Client: Which surface of the target does this binder cover?

Consultant: It covers several strands and the neighbouring loops of a Dothideomycetes protein, annotated as a ubiquitin-like protease family profile domain-containing protein. All structures and binding outcomes here are computed predictions, not assay results.

Client: The target sequence is: MAAIYVVIYLSCADDDKPHWCLYTIDDSGNELIFEALGSSGVTFRYNSRPVDMDKSLSEKQRVKIGRIEADVWPDIPSLFARVPMSSEVGWNCQNWVMQAISALKGENYLEEDERGVAYVQGKYQKKKEEF

The starting minibinder, 82 residues long, is: MNPAVAVLKAVAKDGSPYDVVFVGKVLLRLGADVEVIKRFLREEYGTDEFVRLYERVKGKYLEEAYERLVKNNPEEVRRFLS

How do they fit together?

Consultant: Binder V11, V23 and L69 gather around target L57, while binder D19 hydrogen-bonds to the loop carrying it. Binder F22, L53 and V57 meet target C12 on another loop. Each variant is compared with the baseline, the best design so far, and residues belong to the binder unless marked as the target's.

Client: K13, in helix 1, grazes target R49. Would K13Q compromise the binder's hold?

Consultant: Unlikely; the predicted hold stays about the same. Glutamine makes no lasting contact, and the lysine's charge seems to contribute little. The start remains the baseline.

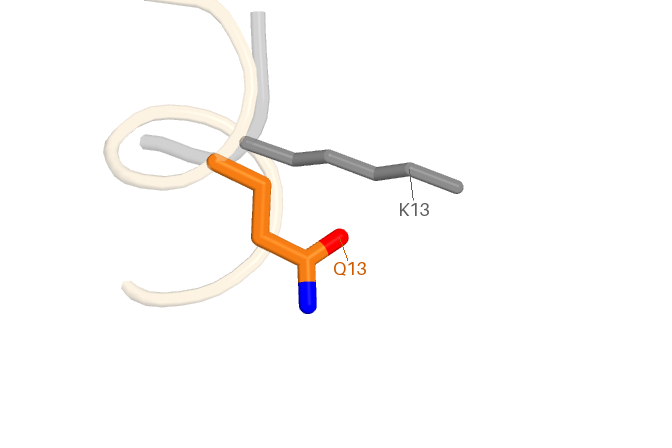
K13Q, with the old side chain gray and the new one orange; target residues, blue in these close-ups, are too distant to appear. The close-ups each come from a single predicted structure, whose polar contacts are dashed; only those that persist from model to model count as bonds in the text.

Client: Its neighbour A12 has no stable contact with the target. How does A12Y change binding?

Consultant: It leaves predicted binding much as it is. The ring finds no partner either, so the side chain probably sits clear of the interface. A12 stays.

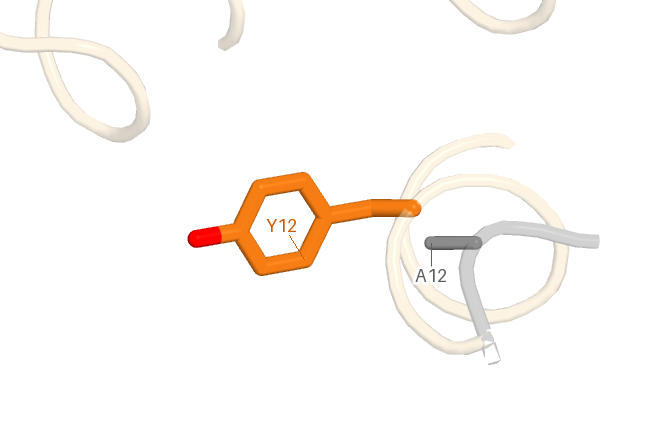
A12Y, with no target residue near enough to draw.

Client: N72, in helix 5, rests against target K55 and hydrogen-bonds to its backbone. Should I expect N72D to leave binding intact?

Consultant: Yes, roughly intact in the prediction. Aspartate only brushes target D54 and K55, while the backbones of A12 and K13 gain hydrogen bonds to target R49. Gains and losses may cancel, and the replacement is not kept.

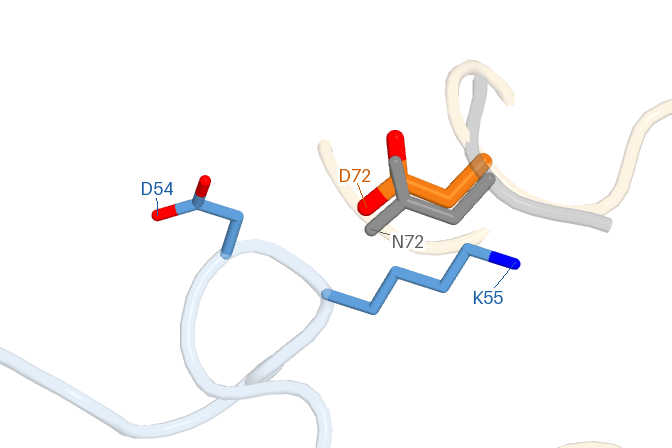
N72D beside target D54 and K55.

Client: D14, in helix 1, forms a salt bridge with target K55. Does D14H improve on the baseline?

Consultant: No, computed binding is on a par, so D14 stays. Histidine lightly touches target R49, V51 and D52, suggesting that the salt bridge is dispensable in this design.

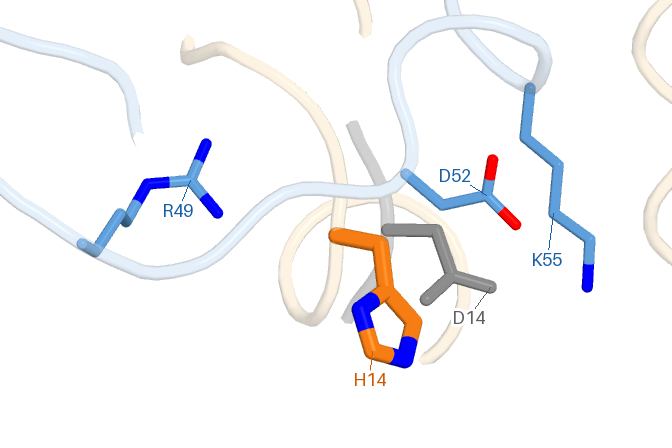
D14H with target R49, D52 and K55.

Client: L53, in helix 4, lies against target C12. Could L53A cost the binder some grip?

Consultant: No, the modelled grip is about as before. Alanine is too short to keep the contact, which apparently adds little. The baseline keeps L53.

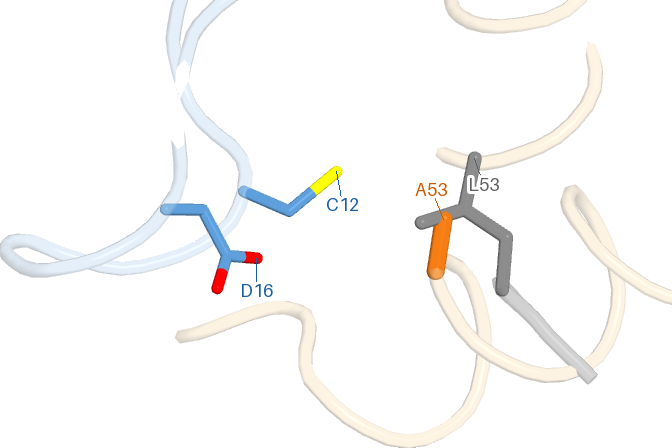
L53A near target C12 and D16.

Client: D19, in helix 2, hydrogen-bonds to target S56 and S58 and to the backbone of target L57 and S58. Would D19V compromise the hold?

Consultant: Yes, the predicted hold is weaker, and the variant has no reliable placement on the target. A carboxylate can accept several hydrogen bonds from a loop's hydroxyls and backbone amides, whereas valine's side chain accepts none. That probably removes an anchor, and D19 stays.

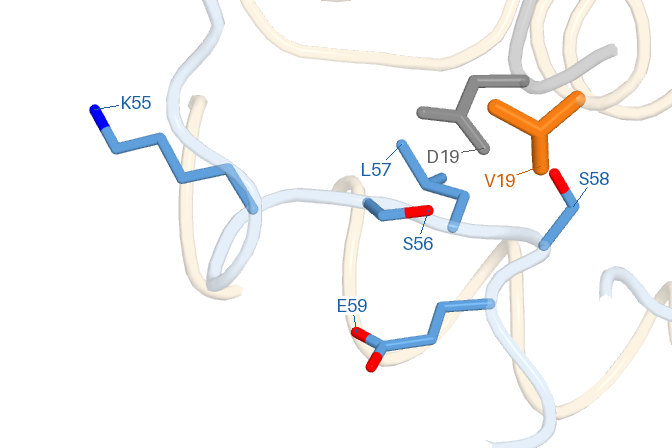
D19V laid onto the baseline's pose, with target K55, S56, L57, S58 and E59.

Client: Y61, in helix 5, leans on target L10. What does Y61H do to binding?

Consultant: Predicted binding hardly moves. Histidine also meets target L10, so a smaller ring seems sufficient, but the baseline keeps tyrosine.

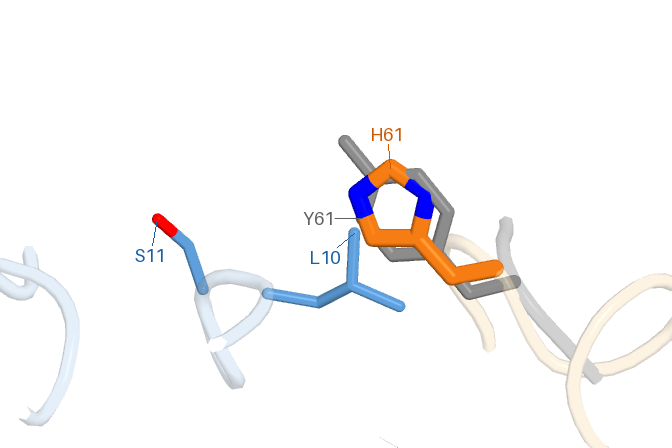
Y61H beside target L10 and S11.

Client: Back to D14 and its salt bridge with target K55. Should I expect D14Y to change binding?

Consultant: No, it is expected to stay about level. Tyrosine lies against target V51 and D52, and forms a backbone-to-backbone hydrogen bond with the latter. These contacts may stand in for the bridge, but D14 remains.

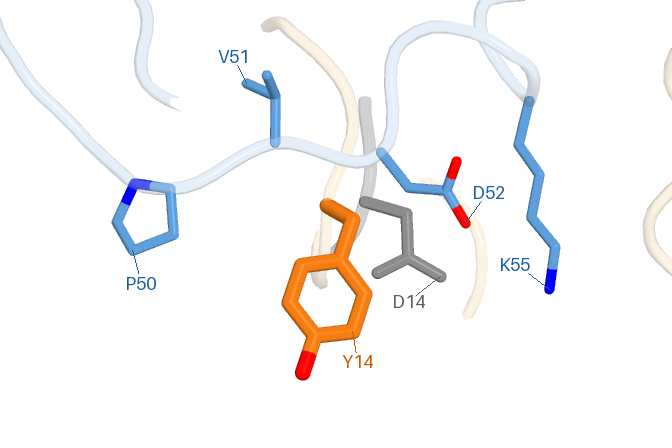
D14Y with target P50, V51, D52 and K55.

Client: G15, in the loop after helix 1, hydrogen-bonds through its backbone to target R49. Does the G15N variant bind better than the baseline?

Consultant: Yes, predicted binding improves. Asparagine itself only skims target R49, V51, D52, K55 and S56. However, the backbones of A12 and K13 now bond to target R49, and S16 bonds to target E35. The benefit may come from a better-seated loop, despite a few contacts lost elsewhere. G15N joins the baseline.

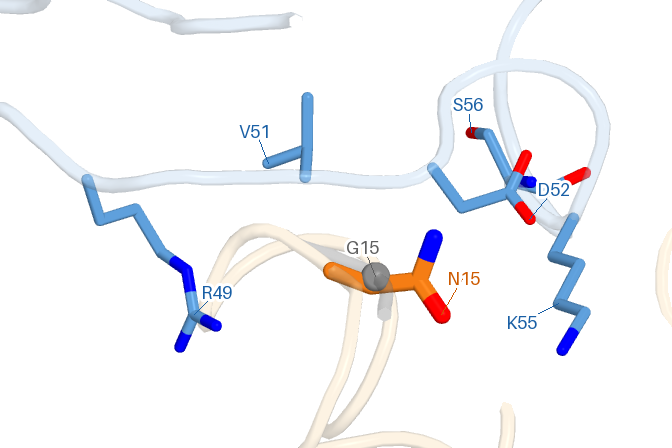
G15N among target R49, V51, D52, K55 and S56.

Client: R56, in helix 4, makes a salt bridge with target D16. Could R56M cost some grip?

Consultant: Yes, the computed grip loosens. Methionine makes only glancing contact with target C12 and D16, and the likely cost is losing a positive charge beside that aspartate. R56 stays.

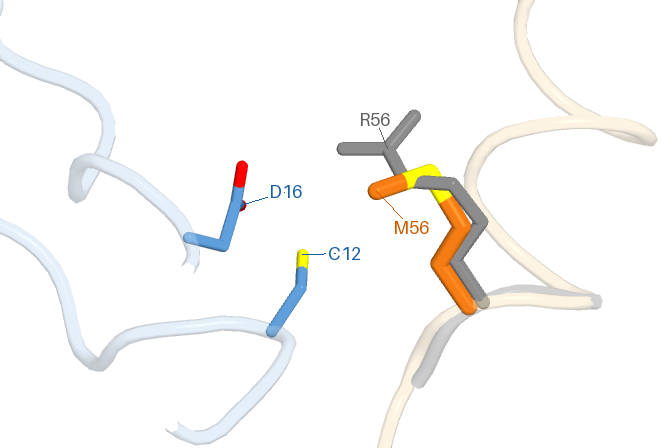
R56M near target C12 and D16.

Client: N15 lightly touches several target residues, including R49 and S56. Would N15W compromise the hold?

Consultant: Yes, the prediction is far worse, with no dependable bound arrangement from which to read contacts. A site that accommodates glycine and asparagine may simply lack room for tryptophan. N15 stays.

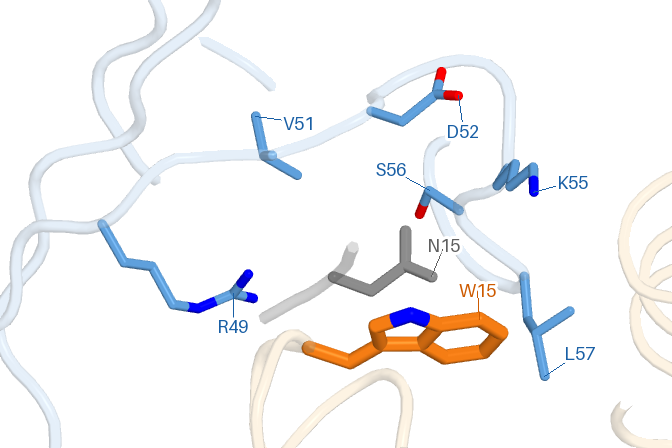
N15W with target R49, V51, D52, K55, S56 and L57.

Client: A65, in helix 5, sits against target L57. How does A65V change binding?

Consultant: It greatly boosts predicted binding. Valine touches target L10 and L57 only lightly, but Y61 shifts from target S11, C12 and A13 back to target L10, and R68 regains its hydrogen bond to the backbone of target L57. A little more hydrophobic bulk plausibly settles the helix. The baseline becomes G15N+A65V.

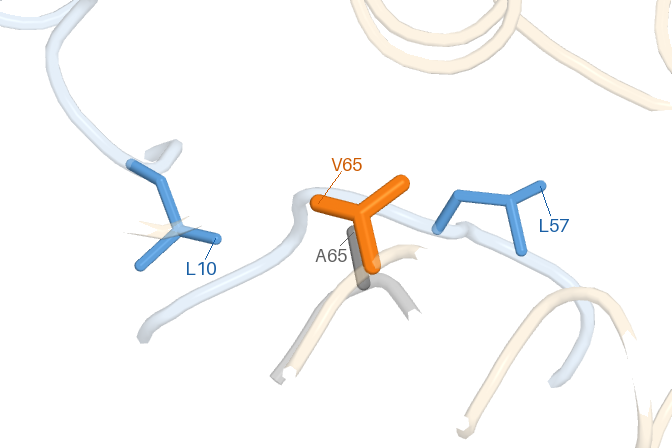
A65V with target L10 and L57.

Client: L53 still rests on target C12. Should I expect L53Q to leave binding intact, or change it?

Consultant: Expect a large change for the worse. Glutamine scarcely reaches target C12 and G38, and residues 12 to 14 lose backbone hydrogen bonds to target R49 and D52. Since alanine is tolerated in the starting design, a poorly partnered polar amide is a likelier cause than lost packing, though the baselines differ. L53 stays.

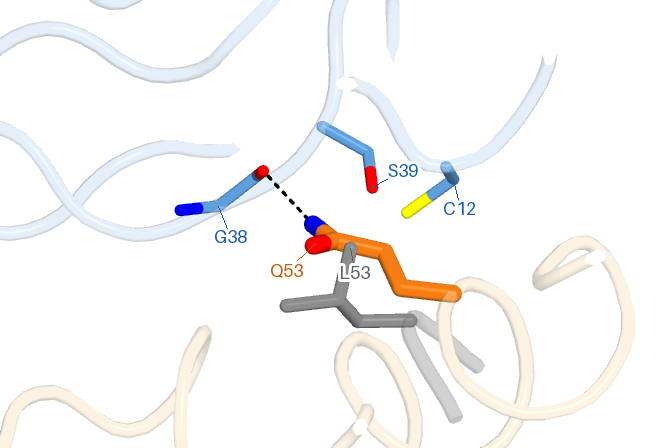
L53Q near target C12, G38 and S39.

Client: F22, in helix 2, contacts target L10, C12 and S58. Is F22L an improvement on the baseline?

Consultant: No, predicted binding declines. Of those three, leucine keeps only target C12, and D14 also loses contacts with target D52 and K55. The broad aromatic ring probably spans the two target loops as leucine cannot, so F22 is retained.

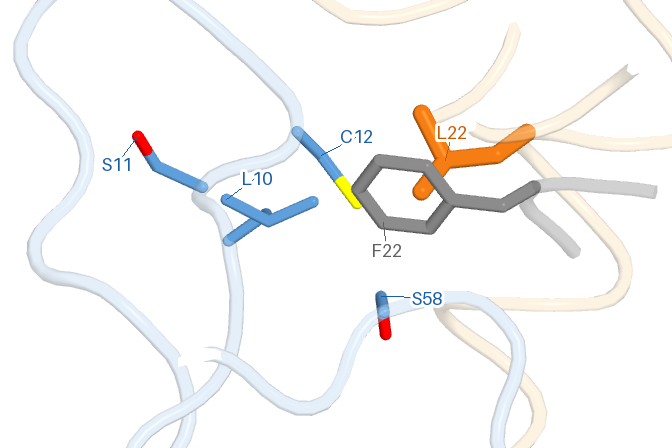
F22L with target L10, S11, C12 and S58.

Client: D14 now lies against target D52 and pairs with its backbone, besides bridging to target K55. Could D14E cost some grip?

Consultant: Yes, the modelled grip loosens sharply. Glutamate merely brushes target R49, V51 and D52, while S16 loses its bond to target E35 and Y18 loses contacts with target Y9 and L10. Histidine and tyrosine are tolerated in the starting design, so the lost bridge alone is a poor explanation. Perhaps this region is less forgiving in the present baseline. D14 stays.

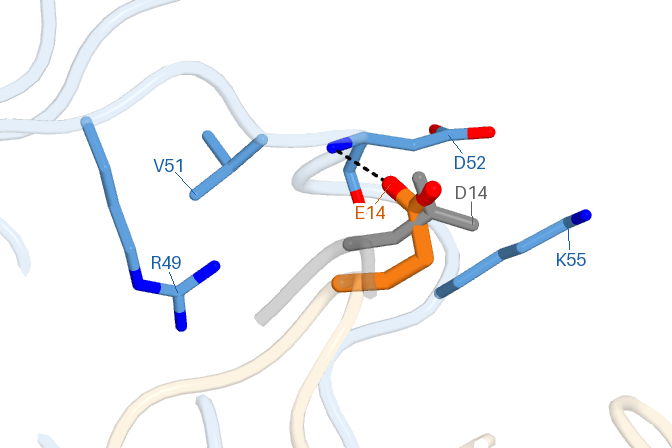
D14E with target R49, V51, D52 and K55.

Client: K58, in the loop after helix 4, shares a backbone-to-backbone hydrogen bond with target C12 and touches target A13. Would K58P compromise the hold?

Consultant: Yes, severely, according to the prediction. Proline rests against target C12, but the hydrogen bond is gone. It has no amide hydrogen to donate and restricts the backbone, either of which could spoil the pairing. K58 stays.

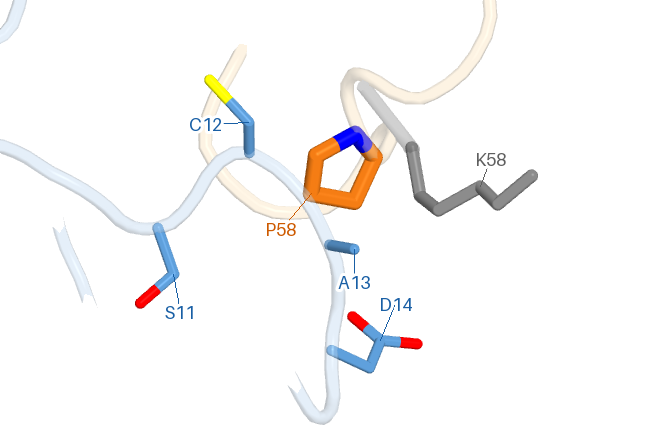
K58P beside target S11, C12, A13 and D14.

Client: V23, in helix 2, presses against target L57. What does V23A do to binding?

Consultant: It strengthens predicted binding. Alanine hardly reaches target L57, but V65 now packs against that leucine, and the N15 backbone bonds to target R49. Trimming one side chain may let its neighbours fit more closely. V23A is carried forward with G15N+A65V.

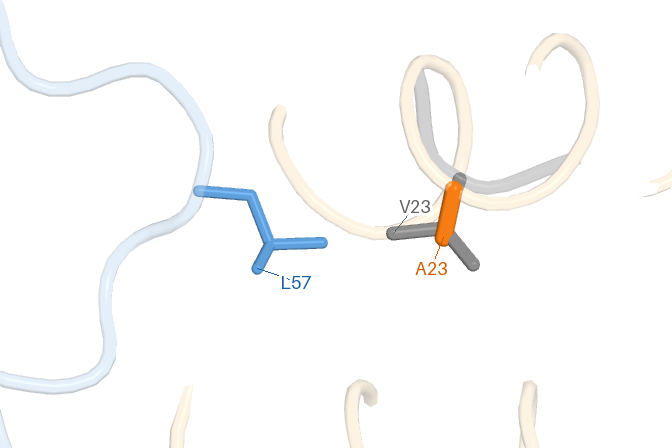
V23A beside target L57.

Client: Y45, in helix 3, only grazes target R45 in this baseline. Should I expect Y45F to leave binding intact?

Consultant: Yes, computed binding is about the same. The phenylalanine's backbone bonds to target R45, while E49 loses a hydrogen bond to target S39. The tyrosine hydroxyl seems unnecessary, but the baseline is unchanged.

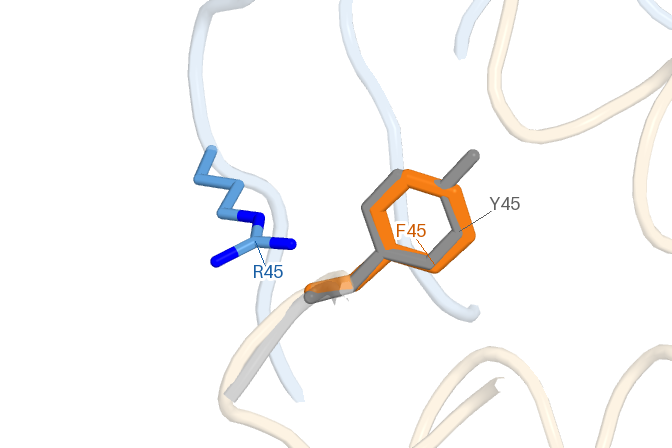
Y45F beside target R45.

Client: R56 now makes just light contact with target C12, A13, D16 and S39. Does R56Y bind better than the baseline?

Consultant: No, predicted binding falls steeply. Tyrosine packs against target C12, A13 and D16, yet N15 and S16 lose hydrogen bonds to target S56 and E35, respectively. As with methionine, losing the positive charge may matter, even without a steady salt bridge in this baseline, and the rigid ring may also displace the binder. R56 stays.

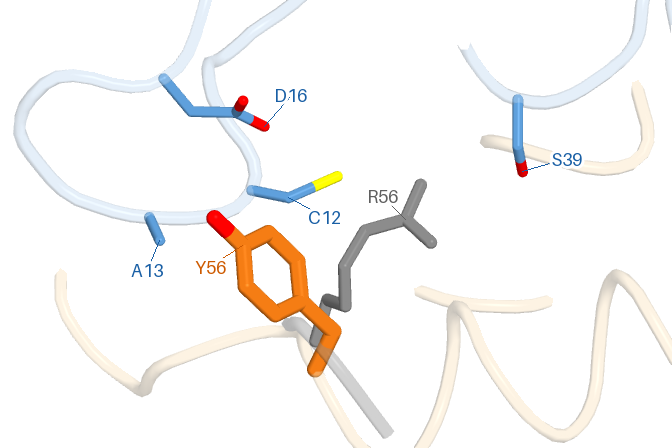
R56Y with target C12, A13, D16 and S39.

Client: Which design ranks best overall?

Consultant: G15N+V23A+A65V, which has a confidently modelled interface and is predicted to bind far better than the start.

Its sequence is: MNPAVAVLKAVAKDNSPYDVVFAGKVLLRLGADVEVIKRFLREEYGTDEFVRLYERVKGKYLEEVYERLVKNNPEEVRRFLS

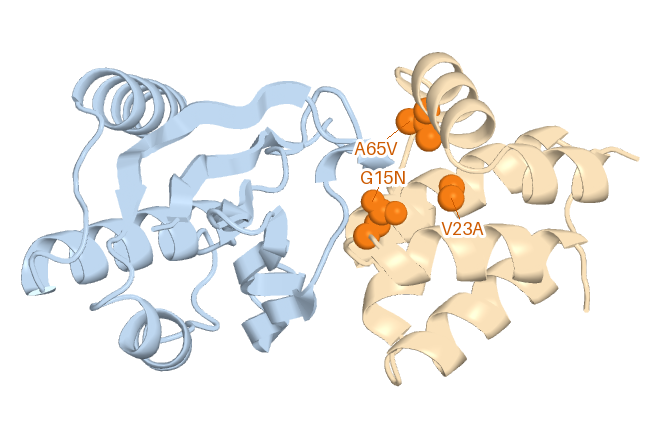
The whole final complex, with the target pale blue, the binder pale orange and the G15N+V23A+A65V side chains as orange spheres.

Client: What does this target want from a binder?

Consultant: The predictions favor a close fit to two target loops. Around target L57, they favor the hydrogen-bonding aspartate at binder position 19 and carefully sized hydrophobic side chains: valine at 65 and, alongside it, alanine at 23. Around target C12, they favor an aromatic ring at 22, a nonpolar residue at 53, arginine at 56 near target D16, and a backbone at 58 that is free to hydrogen-bond. Near target R49 and D52, they favor asparagine at 15, with aspartate kept beside it at 14.

The replacements at 12, 13, 45, 61 and 72 make little predicted difference. The choices to avoid, by the same predictions, are valine at 19, leucine at 22, a bulky ring at 15, glutamate at 14, glutamine at 53, methionine or tyrosine at 56, and proline at 58.